Designing an antibody against an HxlR-type helix-turn-helix protein

The binder covers a largely helical surface of its target, an HTH hxlR-type domain-containing protein from candidate division MSBL1. The site takes in the N-terminal helix, the loop after it, a central stretch and part of the C-terminal helix. All structures and binding effects described here are model predictions, not experimental findings.

Target sequence: MNEDKVVSAMDNLLCRKWTLRLLMNLQANSPRRFNEISNDLSGISSKTLSKRLKTLKAKSIIKRKSYSEIPPRVEYSLTEKGEKLIKSFDDVMKWAENWM

Starting antibody Fv: VH: EVQLQQSGPELVQPGASVKISCKTSGYAFLIELMHWVKQSHGKSLEWIGGILPIFGLTSYKQSFKDKATLTVDKSSSTAYMELNSLTSEDSAVYYCATNDFEYWGQGTLVTVSA VL: DILLTQSPAILSVSPGERVSFSCRASQSIEEELHWFQQRINGSPRLLIEYADELLSGIPSRFSGSGSGTDFTLTINSVESEDIADYYCQQSENTPRTFGSGTKLEIK

Computed backbone of the complex, before any changes:
Amino acid sequence: MNEDKVVSAMDNLLCRKWTLRLLMNLQANSPRRFNEISNDLSGISSKTLSKRLKTLKAKSIIKRKSYSEIPPRVEYSLTEKGEKLIKSFDDVMKWAENWM
Amino acid sequence: EVQLQQSGPELVQPGASVKISCKTSGYAFLIELMHWVKQSHGKSLEWIGGILPIFGLTSYKQSFKDKATLTVDKSSSTAYMELNSLTSEDSAVYYCATNDFEYWGQGTLVTVSA
Amino acid sequence: DILLTQSPAILSVSPGERVSFSCRASQSIEEELHWFQQRINGSPRLLIEYADELLSGIPSRFSGSGSGTDFTLTINSVESEDIADYYCQQSENTPRTFGSGTKLEIK
């Protein structure tokens, strides 16, 4: 295991404020619109949410789908990579809950 | 309420080691990174490294890889930093901080006598 | 490592004045820039995260702006309690790095 790579991924991605909560929200409620995510993550700014979504999309953890409607509908959901990621983290969370 | 309580000041001789503790409460210790920061007198803050407690996984700034060792005691929610082979360059205040740096310990002064 | 350059090293202003602190990154860090206050004998205190998001409990006279490489912390009307050192920190890349700090003096 490359510990530096793993810790860097945690620091730069998973442990950044809102990221894990965003992924858990998409795991539970996918697909979601921007405003639905914003309402679910009480206290997140639109700027911060947009940045988190952009980063996660760029790393292929989430996908963005746009529908030609009036008004336009845009939805976010987890990719297969994202599903595997949060499932692995879910097991860690369950272990921690039981141990405590 | 999130609290980070560090161990008290240390006066040590060159060549010795010191182990600083950071006892935590009020947050999800096991699954959030704990950071350690050095502040030398007259110098800025310098990130030493971080630890993810649930697995004990660590990452260090390159200059600290042979100097610092980060560990945790999961059952007491306490993080530790050991500094080895101390020299006068290691005299500083050392902080632990939560992942987002919203909460900091009070700092631990380490003084390495000449 | 990403270098953060803070300028000036010392700001000396009168109470009630508007003051601005500069932080410049050696490469783009988007909005991953955070501002800290450190009073004498105190631990650093997070004021602003992600360039412009004021933490709860921080007075509204503090604000932040910028993106990419150039960032600014502003105090609209300096008060005596604002005497401190101010640091920027980036979280875009590991290792996290801090600027060298700017000392705010009153008078």

Binder residues are marked heavy or light and numbered sequentially along each chain; unmarked residues belong to the target. Each mutant is compared with the parent sequence, meaning the best design so far.

1. What happens with heavy A28→P + heavy D100→Q + light E31→L + light Y50→P? Neither heavy residue touches the target steadily, while light E31 rests against K47 and light Y50 hydrogen-bonds to R52.
Prediction: The mutant ranks higher and becomes the parent sequence. Heavy Q100 reaches K17, light L31 lies against K47 and K51, and light P50 meets T48. Leucine may suit the lysines' hydrocarbon stems, but no single substitution can take the credit.

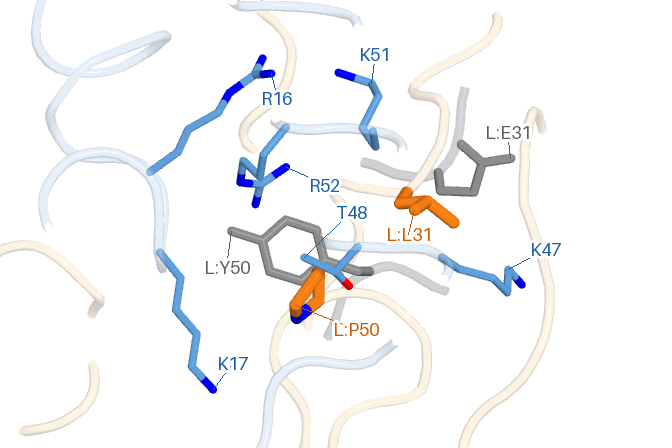
Light Y50→P and light E31→L near K47, T48, K51 and R52, with old side chains gray, new ones orange and target residues blue. These views use one predicted model apiece and draw its polar contacts as dashes; the discussion ignores those that don't recur across predictions.

2. Heavy E32 has no lasting contact with the target. What does heavy E32→L do?
Prediction: It is predicted to be helpful and is carried forward. The leucine only grazes C15 and L20, so the gain may come partly from removing a charge beside a nonpolar patch.

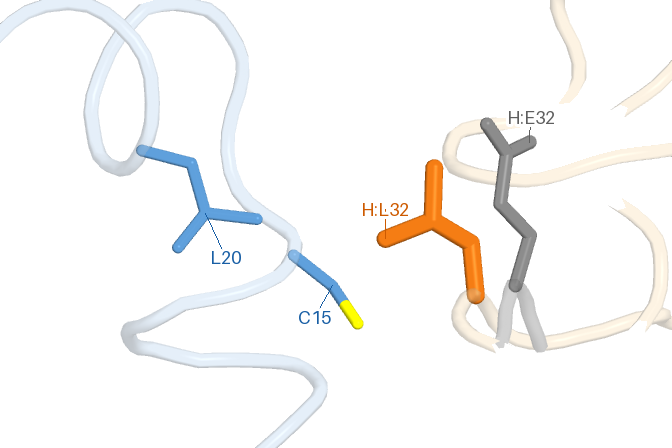
Heavy E32→L beside C15 and L20.

3. How does heavy I31→W + heavy L57→P + heavy N99→D + light E30→M fare? Heavy I31 touches M93, heavy L57 covers M1, E3 and V6, heavy N99 hydrogen-bonds to the C15 backbone, and light E30 pairs with K51.
Prediction: It ranks far lower and is dropped. The binder shifts, that hydrogen bond and salt bridge disappear, and heavy D99 sits near the equally negative D11. Repulsion may contribute, though the four effects cannot be separated.

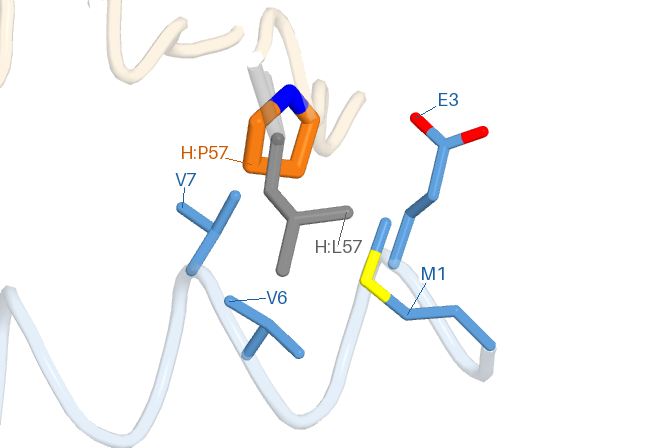
Heavy L57→P with M1, E3, V6 and V7.

4. Light S91 hydrogen-bonds to R16 through its backbone. What about light S91→D?
Prediction: This mutant underperforms in silico, so the parent sequence stays. Aspartate adds a salt bridge to R16, but heavy Q100 lets go of C15 and heavy S59 no longer rests on D4. Those losses may outweigh the new pairing.

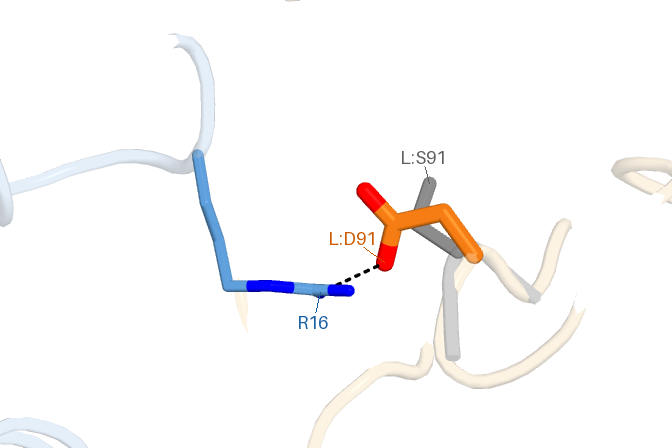
Light S91→D next to R16.

5. What follows from heavy I54→M + light E32→Y + light E53→P + light E92→D? Heavy I54 touches V92 and W95. Light E32 forms salt bridges with R16, K51 and R52, and light E92 with R16 and K51. Light E53 pairs with K17 and hydrogen-bonds to W18, S45 and T48.
Prediction: The set is predicted to be harmful and is discarded. Heavy M54 additionally reaches A96, and light Y32 still lies against R16 and K51, but the glutamates' polar bonds vanish, which probably explains the decline.

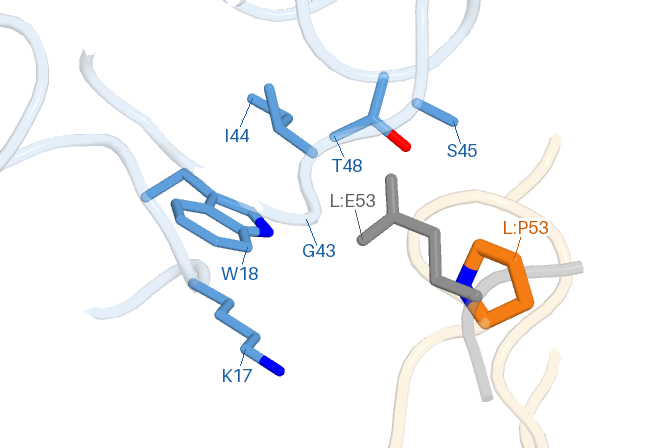
Light E53→P among K17, W18, S45 and T48.

6. Where does light E32→R + light E53→Q + light S91→Q rank? The glutamates pair with K17 and the basic cluster of R16, K51 and R52, while the serine's backbone bonds to R16.
Prediction: Far lower, and it is not kept. The binder cannot be placed reliably, so its new contacts are unknown. Arginine facing a positive cluster is a plausible cause.

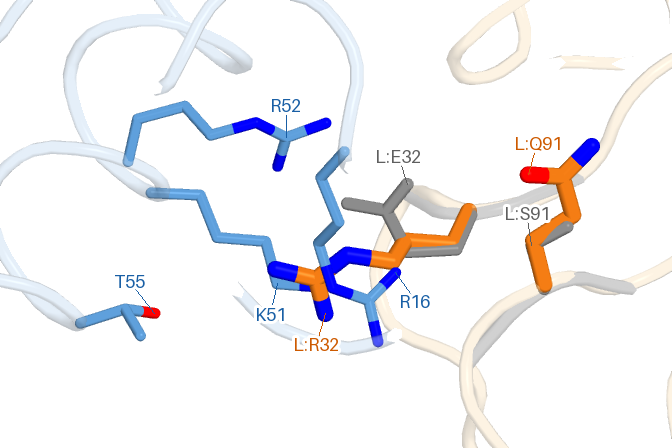
Light E32→R and light S91→Q laid onto the earlier design's pose, near R16, K51 and R52.

7. What is the effect of heavy Q100→D + light E32→Q + light P50→Y? Heavy Q100 now hydrogen-bonds to D11 and the C15 backbone, light E32 engages the basic cluster, and light P50 touches T48.
Prediction: The mutant underperforms badly in silico and is set aside, with no dependable binding geometry. Two substitutions restore starting residues and the third neutralizes an acid; any of them could contribute.

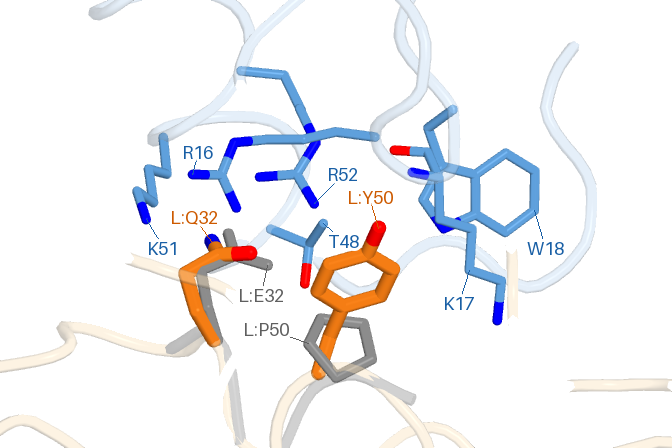
Light E32→Q and light P50→Y overlaid on the earlier pose, with R16, W18, T48, K51 and R52.

8. And heavy Q100→D + light L31→M + light E32→Q + light P50→Y? This repeats the previous set and also replaces the leucine lying against K47 and K51.
Prediction: It too ranks far below the parent sequence, which stands. Its placement is again uncertain, and methionine offers no evident rescue.

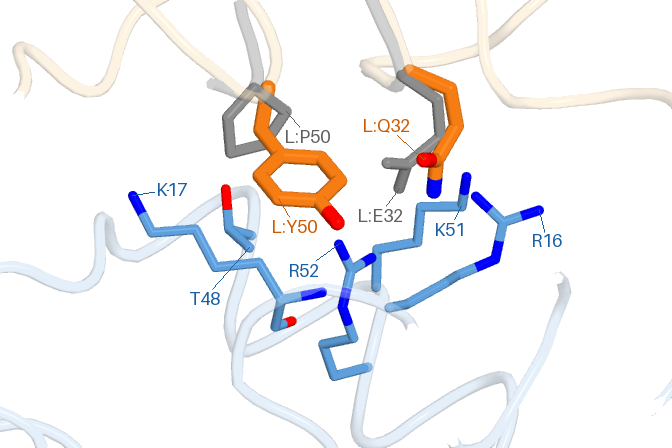
Light E32→Q and light P50→Y from this mutant, superimposed on the earlier pose near R16, T48, K51 and R52.

9. What does heavy I31→A + heavy L57→F + light S91→D bring? Heavy I31 contacts M93, heavy L57 covers M1, E3 and V6, and light S91 bonds to R16.
Prediction: It outperforms the parent sequence in silico and replaces it. All three positions keep their partners, and light D91 gains a salt bridge to R16 as light E92 loses its own. Since light S91→D ranks lower alone, the benefit probably depends on the heavy substitutions, perhaps through phenylalanine's broader nonpolar face.

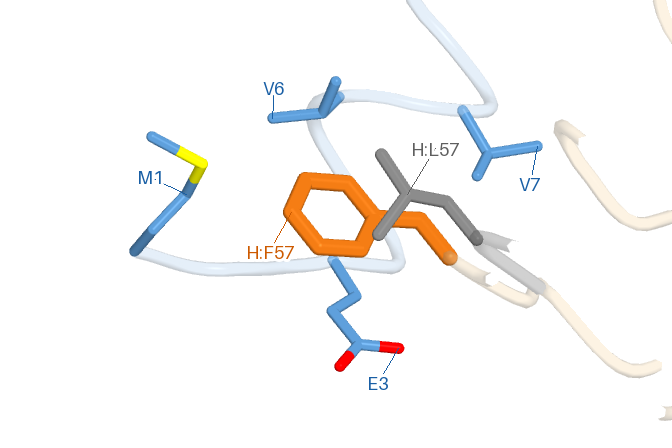
Heavy L57→F beside M1, E3, V6 and V7.

10. Light E49, a framework residue, lies against K17 and bonds to it through the backbone. How does light E49→R compare?
Prediction: It is predicted to be very harmful, and glutamate stays. Arginine retains those contacts but brings positive charge close to K17, making repulsion the likely problem. Light D91 also loses its salt bridge to R16.

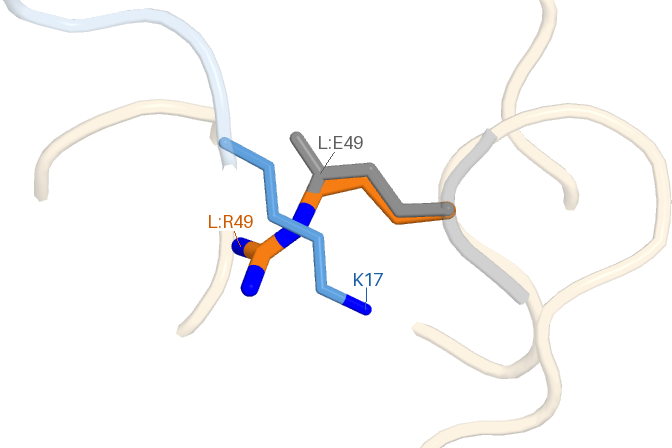
Light E49→R next to K17.

11. What comes of heavy F57→L + heavy N99→Q + light E32→M + light E92→H? In order, the old residues contact the target's N-terminus, C15, the basic cluster and K51.
Prediction: The mutant ranks far lower and is dropped. No trustworthy arrangement of the complex emerges. Removing acids opposite K51 may matter, but the heavy substitutions could share the blame.

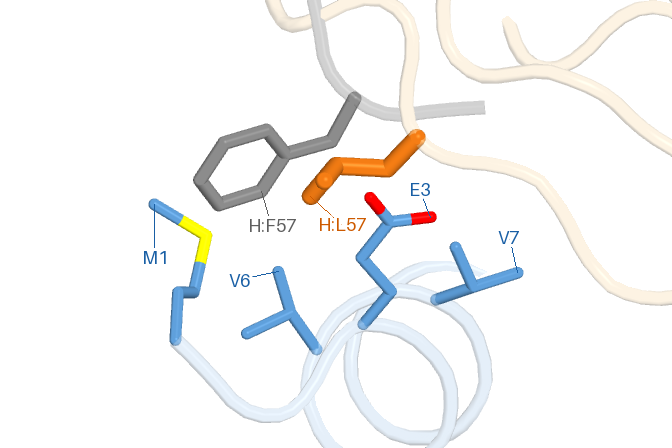
Heavy F57→L with M1, E3, V6 and V7.

12. Heavy L33 nestles against V7, D11 and C15. What happens with heavy L33→R?
Prediction: It strongly underperforms in silico, so leucine remains. Arginine forms a salt bridge with D11 but gives up V7 and C15, and heavy L32 also leaves C15. Nonpolar fit appears to be worth more here than a charge pair.

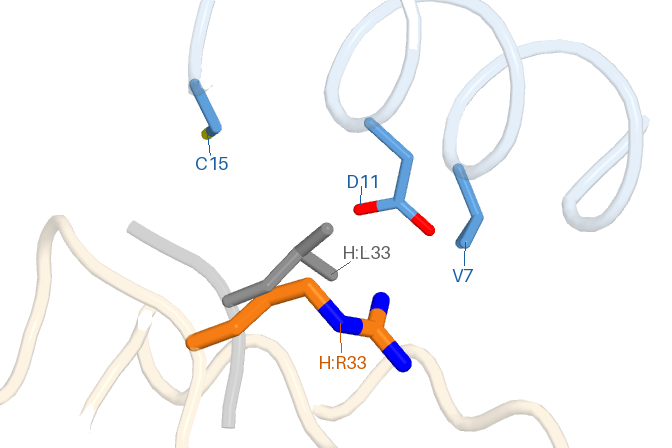
Heavy L33→R among V7, D11 and C15.

13. Light P50 sits against T48. What does light P50→E change?
Prediction: The design ranks far lower, and proline is retained. Glutamate keeps the T48 contact and adds a salt bridge to R52, so its own contacts do not explain the result. Proline's rigidity may help position its neighbors, since light E49 loses its backbone bond to K17.

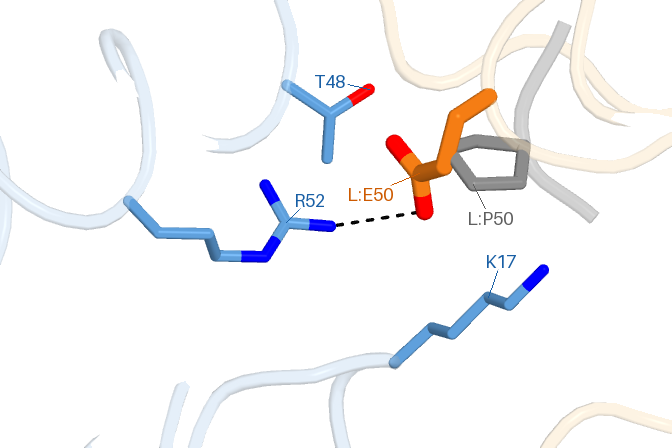
Light P50→E near K17, T48 and R52.

14. Light E32 pairs with R16, K51 and R52. How does light E32→M fare alone?
Prediction: This substitution is predicted to be severely harmful and is not kept. The binder moves, and methionine ends up against A58 and K59. The negative charge probably anchors the binder, consistent with every mutant lacking it ranking lower.

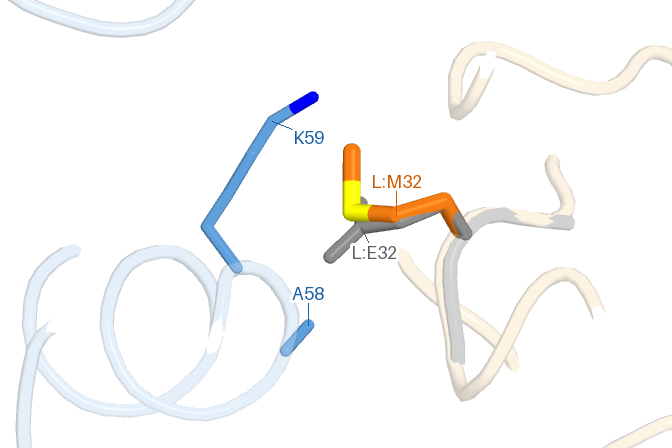
Light E32→M near A58 and K59, with the old binder laid onto the new pose.

15. Light E53 bonds with K17, W18, S45 and T48 and touches I44. What does light E53→P do alone?
Prediction: It ranks lower, leaving the parent sequence unchanged. Proline merely brushes G43. Its side chain cannot form hydrogen bonds or salt bridges, and new contacts from neighboring residues apparently fail to compensate.

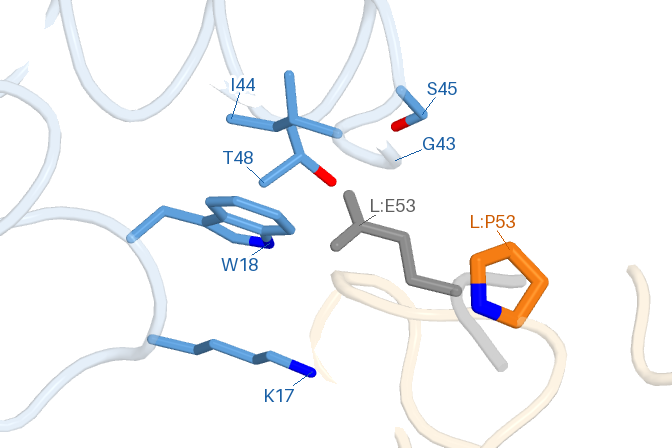
Light E53→P with K17, W18, G43, I44, S45 and T48.

The best design overall is mutant 9, which ranks far higher than the start and has a moderately confident predicted interface. It carries heavy A28→P + heavy I31→A + heavy E32→L + heavy L57→F + heavy D100→Q + light E31→L + light Y50→P + light S91→D.

Final sequence: VH: EVQLQQSGPELVQPGASVKISCKTSGYPFLALLMHWVKQSHGKSLEWIGGILPIFGFTSYKQSFKDKATLTVDKSSSTAYMELNSLTSEDSAVYYCATNQFEYWGQGTLVTVSA VL: DILLTQSPAILSVSPGERVSFSCRASQSIELELHWFQQRINGSPRLLIEPADELLSGIPSRFSGSGSGTDFTLTINSVESEDIADYYCQQDENTPRTFGSGTKLEIK

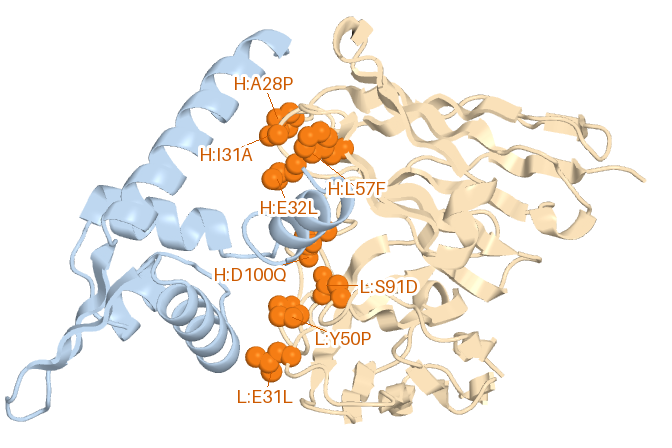
The whole final complex, with the target pale blue, the binder pale orange and side chains that differ from the start as orange spheres.

For this target, the predictions favor a mostly nonpolar heavy-chain surface. Leucines at heavy 32 and 33 cover the area around C15, heavy I54 meets V92 and W95, and heavy F57 covers the N-terminus. Neutral amides at heavy 99 and 100 also contact C15. Of these positions, only heavy 32 and 33 are tested alone.

On the light chain, the predictions favor acids facing the target's basic residues: above all light E32 at R16, K51 and R52, along with light E49 beside K17 and light E53 in its hydrogen-bond network. Proline is preferred to glutamate at light 50. They argue against removing those acids or placing arginine at light 49 or heavy 33. An extra salt bridge is not enough, since the single substitutions that create one at light 91, heavy 33 and light 50 all rank lower.